# Substitutions in a minibinder against a pathogenicity island protein

The target was a pathogenicity island protein, or possibly a single domain of it, and the binder was a minibinder of 83 residues.

Target sequence: MKQQVVITKSIVGWFNVKDVKGNLLLNIAPDVFKKHFPEVSPNISIACMELDINRIVELKDKKVSV

Starting binder sequence: GTVYINIKPSELASEGKIFKVIKRVVAKMNGGEVEEDLARHLFDRVRAKLPSLKSVAQIALEIMRVVKEDAGYNVPFFIEDDN

The site centred on a target strand running from S45 to E50, together with strand residues Q4 and V6 and loop residues V20, E39, V40, S41, N43 and I44. In the starting design, the binder's second strand paired with that target strand through backbone hydrogen bonds, while its fourth helix laid side chains against the site.

All structures and effects here were computed, not measured, with effects judged by comparing predicted interfaces. Each variant was made from the best design so far, called the current lead, and compared with it.

1. The first variant combined L61F in the binder's fourth helix with N74F in its second strand, and predicted affinity was lower. In the starting design, L61 had rested against target Q4, V6, V20 and C48, and N74 against target E50. The variant could not be placed reliably on the target, so its new contacts were unknown. Either aromatic ring may have been hard to accommodate, but the two effects could not be separated.

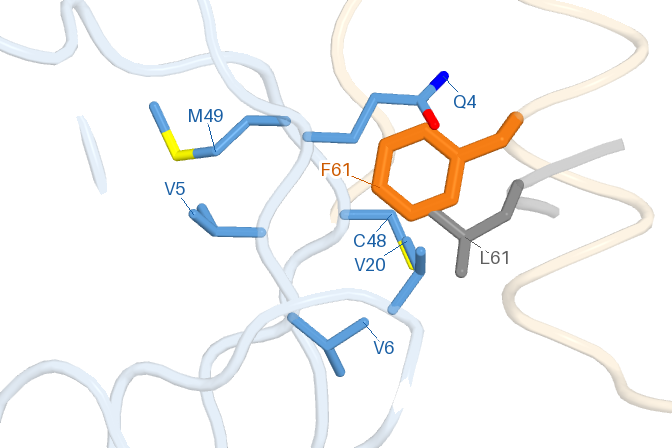
Binder substitution L61F is shown among target Q4, V6, V20 and C48, with the old side chain in gray, the new one in orange and target residues in blue. Only one of the repeated predictions is pictured each time, with dashes for its possible hydrogen bonds; some don't hold up in repeat predictions, and the text doesn't count them.

2. F78W, in the binder's second strand, lowered predicted affinity. The phenylalanine had made hydrophobic contact with target V40 and A47, and no dependable binding arrangement emerged for the tryptophan variant. Tryptophan is also aromatic, but its larger ring system carries a polar NH group and may have matched this small nonpolar patch less well.

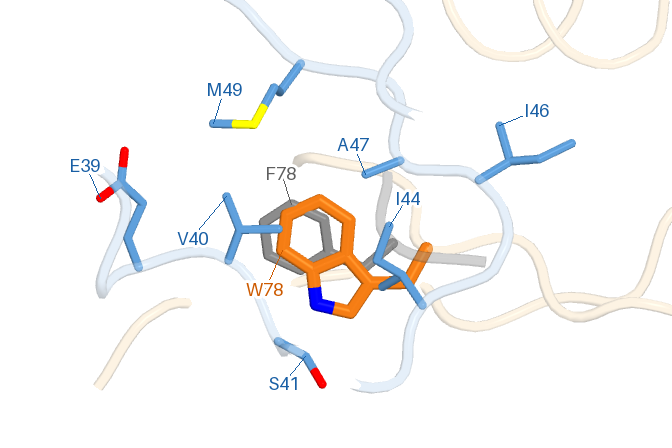
Binder substitution F78W is shown with target V40, I44, A47 and M49.

3. With M64T in the binder's fourth helix and D81T in the loop after its second strand, predicted affinity again came out lower. M64 had lain against target C48 and M49, and D81 had formed a hydrogen bond with target S45. The variant's position on the target was uncertain. Threonine lacks methionine's reach, is less at home in a helix and has none of aspartate's charge, so either substitution could have been responsible. The starting design remained the current lead.

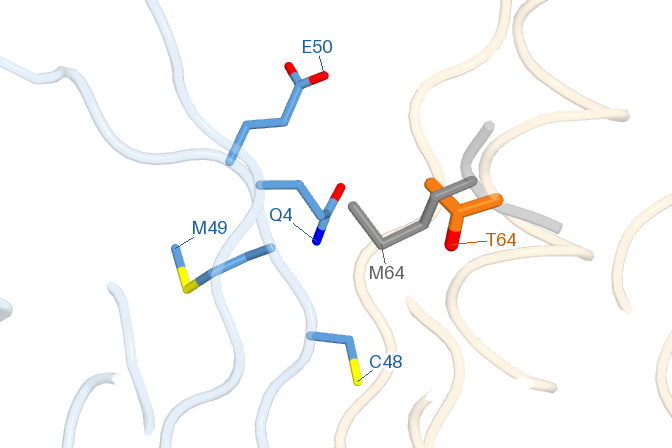
Binder substitution M64T is shown beside target Q4, C48, M49 and E50.

4. The single substitution E80Y, at the end of the binder's second strand, gave higher predicted affinity. Glutamate had contacted only target I44, whereas tyrosine lay along S41, N43 and I44 of the target loop. A broad ring with a polar tip plausibly suited this mixture of polar and nonpolar residues. Elsewhere, binder K68 lost its close packing with target E50 but kept the salt bridge. E80Y was carried forward in the new current lead.

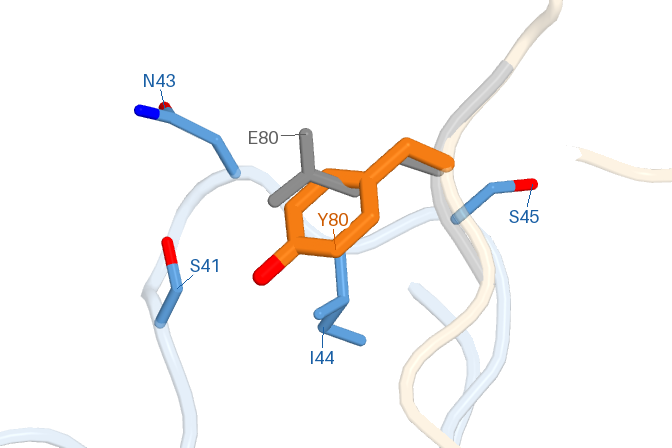
Binder substitution E80Y is shown with target S41, N43, I44 and S45.

5. A60M was introduced into the binder's fourth helix, and predicted affinity was much lower. The alanine's methyl group had sat directly against target C48, and with methionine there was no trustworthy model of the complex. The likely explanation was that alanine closely matched the space between helix and target strand, leaving too little room for a long side chain.

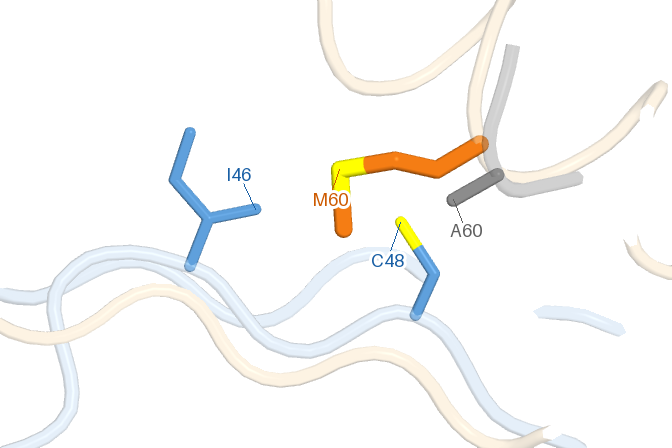
Binder substitution A60M is shown near target I46 and C48.

6. Pairing N74R with F78L, both in the binder's second strand, led to lower predicted affinity. In the current lead, N74 only grazed target E50, while F78 covered target V40, I44 and A47. Arginine could in principle have paired with the glutamate, but the complex was too uncertain to show such a bond. Leucine may have covered the hydrophobic patch less fully than the ring, although its share of the loss was unknown.

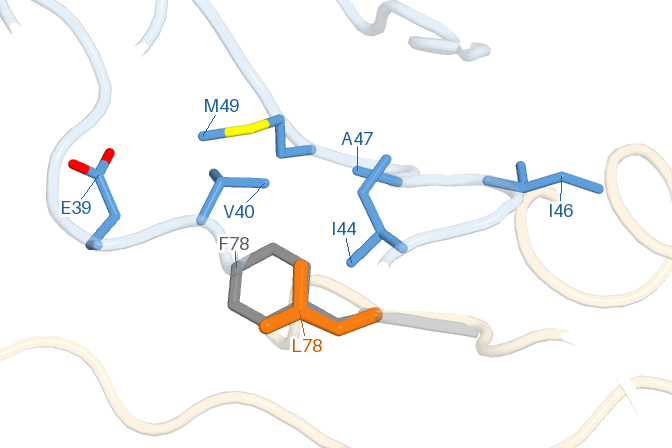
Binder substitution F78L is shown with target V40, I44, A47 and M49.

7. The next variant carried A60Q in the binder's fourth helix and I79V in its second strand, and its predicted affinity fell sharply. A60 had contacted target C48, and I79 had leaned on target I46 while forming backbone hydrogen bonds with S45 and I46. No reliable new contacts could be read. Glutamine may have crowded position 60, as methionine seemed to, and the shorter valine may also have given up some hydrophobic contact.

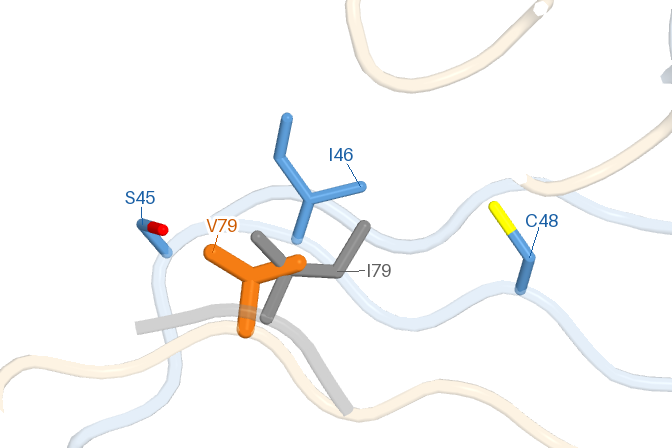
Binder substitution I79V is shown beside target S45, I46 and C48.

8. Tested alone, binder L61F yielded lower predicted affinity than the current lead. The phenylalanine kept the leucine's contacts with target Q4, V6, V20 and C48 and also reached V5, so the contacts did not explain the decline. A flat, rigid ring may simply have fitted less comfortably than a branched aliphatic chain. Touching more of the target did not guarantee a better prediction.

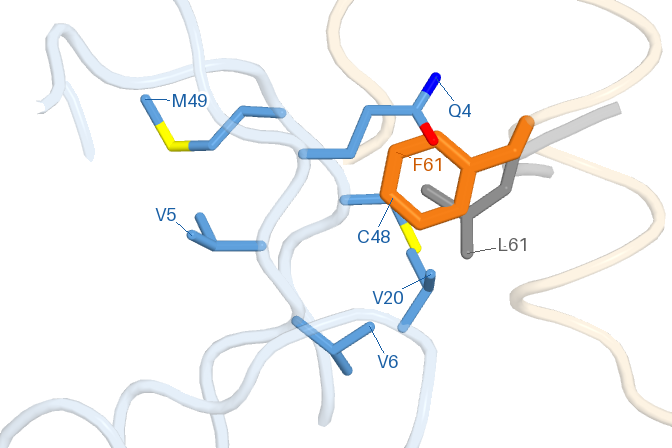
Binder substitution L61F is shown among target Q4, V5, V6, V20 and C48.

9. N74Q and I79H together, in the binder's second strand, made predicted affinity much lower. N74 had been in marginal contact with target E50, whereas I79 had been hydrogen bonded to the target strand with its side chain against target I46. The variant found no well-defined position. Exchanging a hydrophobic, strand-favoring isoleucine for a polar ring seemed the more disruptive change, though this pair did not isolate it.

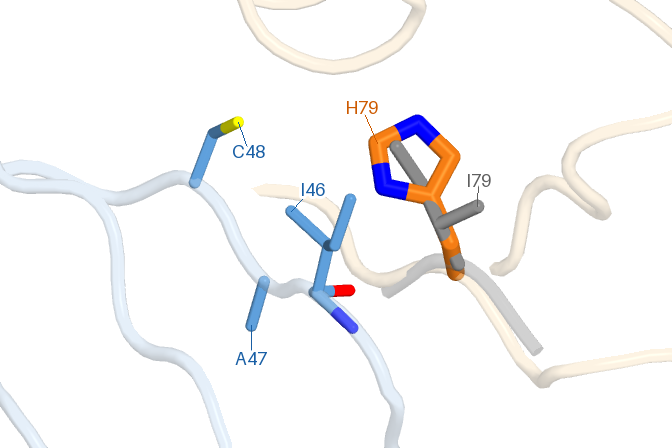
Binder substitution I79H is shown with target I46, A47 and C48.

10. When the binder received N74K and D81A, the result was a large drop in predicted affinity. Lysine put a positive charge at a position that had only brushed target E50, and alanine removed the carboxylate from a residue that had hydrogen bonded to target S45. Losing that bond was a plausible cause, consistent with the earlier variant containing D81T. However, neither variant changed D81 alone, and neither gave a dependable complex to inspect.

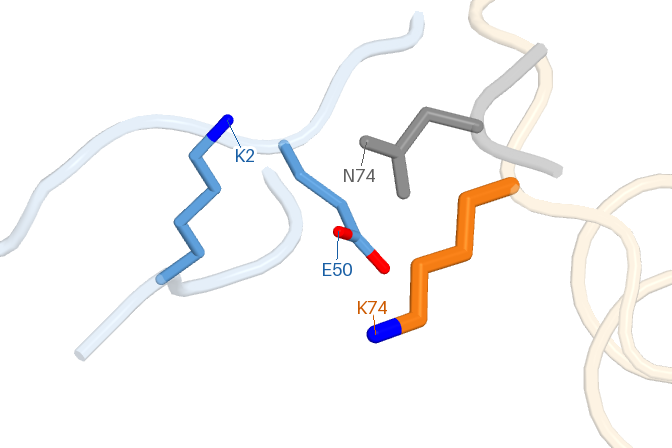
Binder substitution N74K is shown near target K2 and E50.

11. L61F in the binder's fourth helix was combined with V75L in its second strand, and predicted affinity was lower. L61 had contacted target Q4, V6, V20 and C48, while V75 had made only slight contact with C48. The variant's binding arrangement was unresolved. Because L61F had already been unfavorable by itself, it could have accounted for the decline, and the effect of V75L remained unclear.

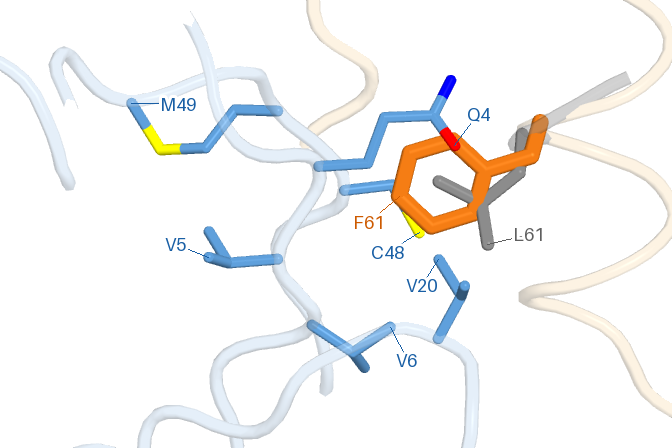
Binder substitution L61F is shown with target Q4, V6, V20, C48 and M49.

12. P9I in the binder's first helix and P76N in its second strand produced much higher predicted affinity. P9 had made no consistent target contact, and I9 only brushed target S45. P76 had lightly touched target C48 and M49, whereas N76 settled against M49 and formed a hydrogen bond to the backbone of target E50. Other contacts shifted as well: binder V56 gained target I46 and binder M64 gained target Q4, while binder L61 drew away from target Q4 and C48, and binder F78 from target I44. Proline restricts the backbone and lacks an amide hydrogen, so either replacement may have let the binder seat itself better. The new hydrogen bond offered a direct explanation, but neither substitution was tested alone. Both joined E80Y in the current lead.

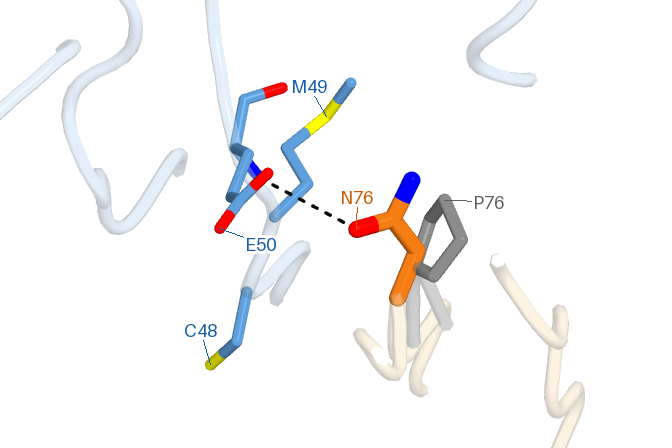
Binder substitution P76N is shown beside target C48, M49 and E50.

13. E11D, in the binder's first helix, left predicted affinity essentially unchanged. Neither glutamate nor aspartate made a lasting contact with the target. Shortening a side chain away from the interface while keeping its charge probably altered little, and the substitution was not carried forward.

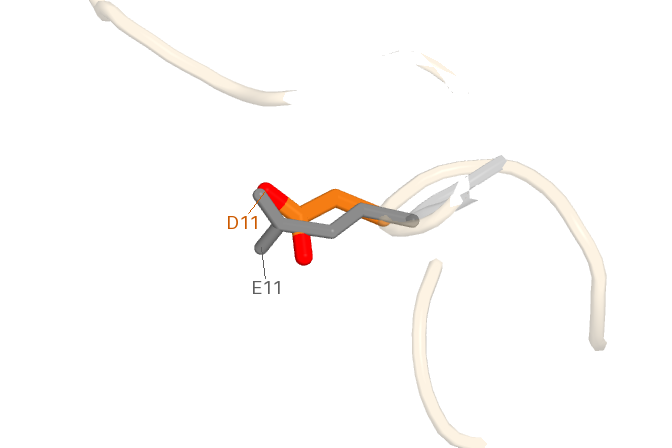
Binder substitution E11D is shown with no target residue close enough to be drawn.

14. A variant with V56I in the binder's fourth helix and V75Y in its second strand had far lower predicted affinity. Isoleucine kept the valine's contact with target I46, while tyrosine lost the faint contact that V75 had made with target C48. Binder L61 regained target C48, binder F78 regained target I44, and binder M64 lost target Q4. This partly reversed the shifts seen with P9I and P76N, suggesting that the added bulk disturbed the binder's seating, although the contacts did not clearly account for so large a loss.

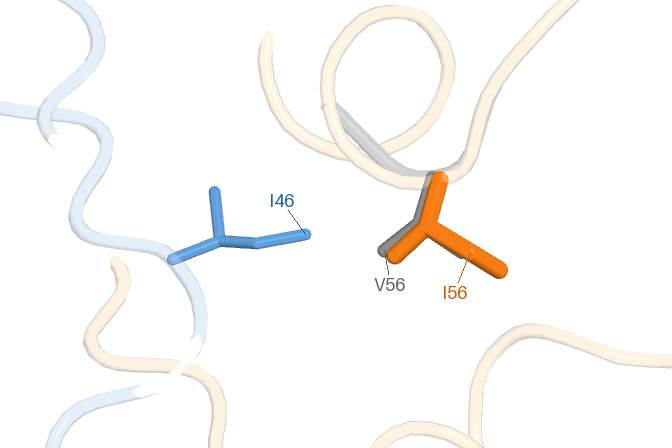
Binder substitution V56I is shown next to target I46.

15. A57G and A60R, both in the binder's fourth helix, sent predicted affinity steeply downward. A57 had rested on target V6 and A60 on target C48, and the variant could not be positioned with any certainty. Glycine removed a contacting methyl group and tends to destabilize helices, while arginine brought a long, charged chain to an apparently tight spot. Either or both could have contributed.

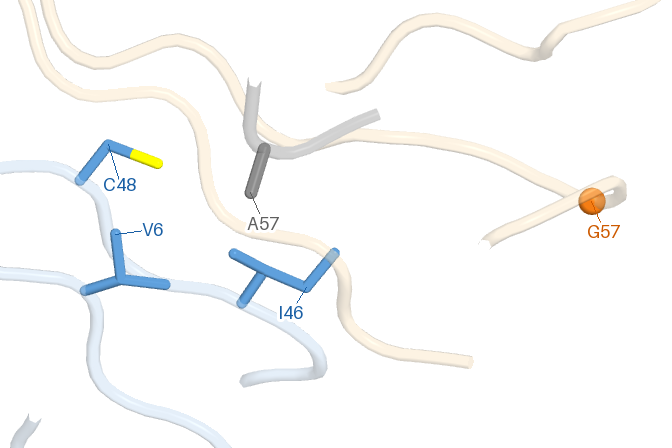
Binder substitution A57G is shown with target V6, I46 and C48, with the variant laid onto the earlier design's pose.

16. With A60G as the only change to the binder, predicted affinity was much lower. The methyl group that had met target C48 was gone, and no convincing complex was obtained. Glycine may have left a gap, loosened the helix, or both. Together with A60M, this suggested that the position called for something very close to alanine, since a larger and a smaller residue had each fared poorly.

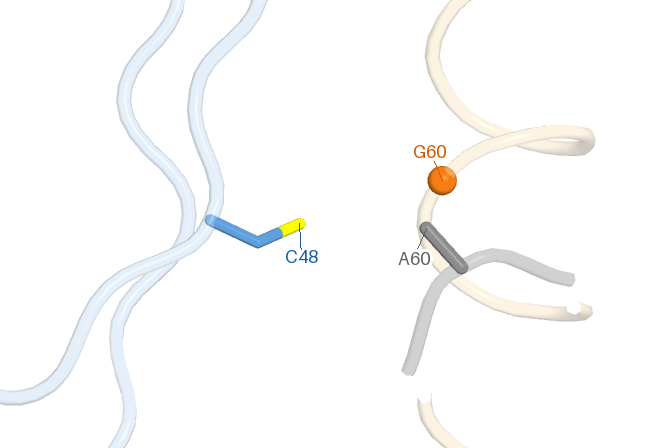
Binder substitution A60G is shown next to target C48.

17. Combining A57R in the binder's fourth helix with F77Y in its second strand greatly lowered predicted affinity. A57 had touched target V6, and F77 had shared a backbone hydrogen bond with target C48. The new contacts were too uncertain to describe. Arginine may have been too large and polar beside the valine. Tyrosine can form the same backbone bond as phenylalanine, but a cost from its added hydroxyl could not be excluded.

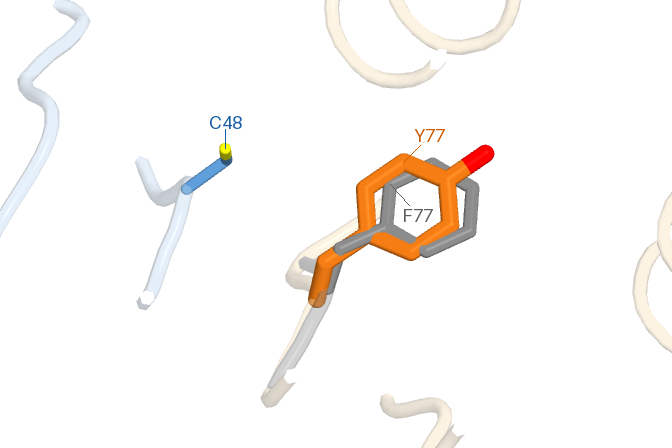
Binder substitution F77Y is shown beside target C48.

The best design overall was variant 12, which carried P9I, P76N and E80Y. Its predicted affinity was much higher than that of the starting design, and its interface was modelled with confidence.

Final binder sequence: GTVYINIKISELASEGKIFKVIKRVVAKMNGGEVEEDLARHLFDRVRAKLPSLKSVAQIALEIMRVVKEDAGYNVNFFIYDDN

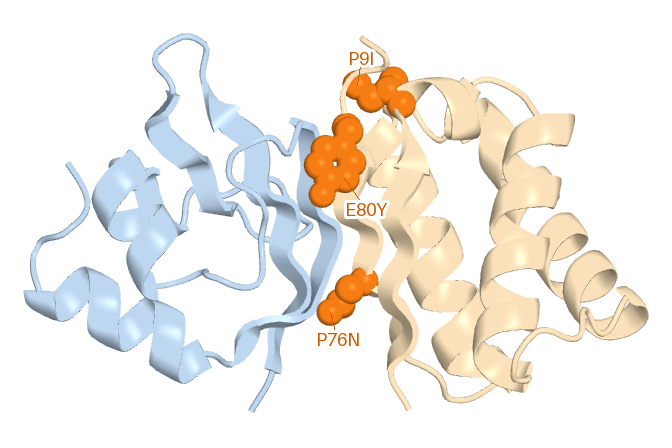
The whole final complex is shown with the target in pale blue, the binder in pale orange and the side chains that differ from the start as orange spheres.

Against this target, the predictions favored a binder strand paired with the target strand, held by backbone hydrogen bonds from binder F77 to target C48 and from binder I79 to target S45 and I46. The preferred binder side chains along it were phenylalanine at 78 against target A47, isoleucine at 79 against target I46, and tyrosine at 80 across the target loop at S41, N43 and I44. Polar contacts flanked this stretch, with binder D81 bonded to target S45, binder K68 in a salt bridge with target E50, and binder N76 bonded to the E50 backbone. The evidence for N76 was shared with isoleucine at binder position 9.

On the binder's fourth helix, the predictions favored nonpolar side chains of closely matched size: alanine at 60 against target C48, small residues at 56 and 57 against target I46 and V6, leucine at 61 against target V6 and V20, and methionine at 64 across target Q4, C48 and M49. The clearest things to avoid in the binder were methionine or glycine at 60, phenylalanine at 61 and tryptophan at 78. Substitutions at binder positions 56, 57, 64, 74, 75, 77, 79 and 81 lowered predicted affinity but were tested only in pairs, so the case for keeping each of those residues was less certain.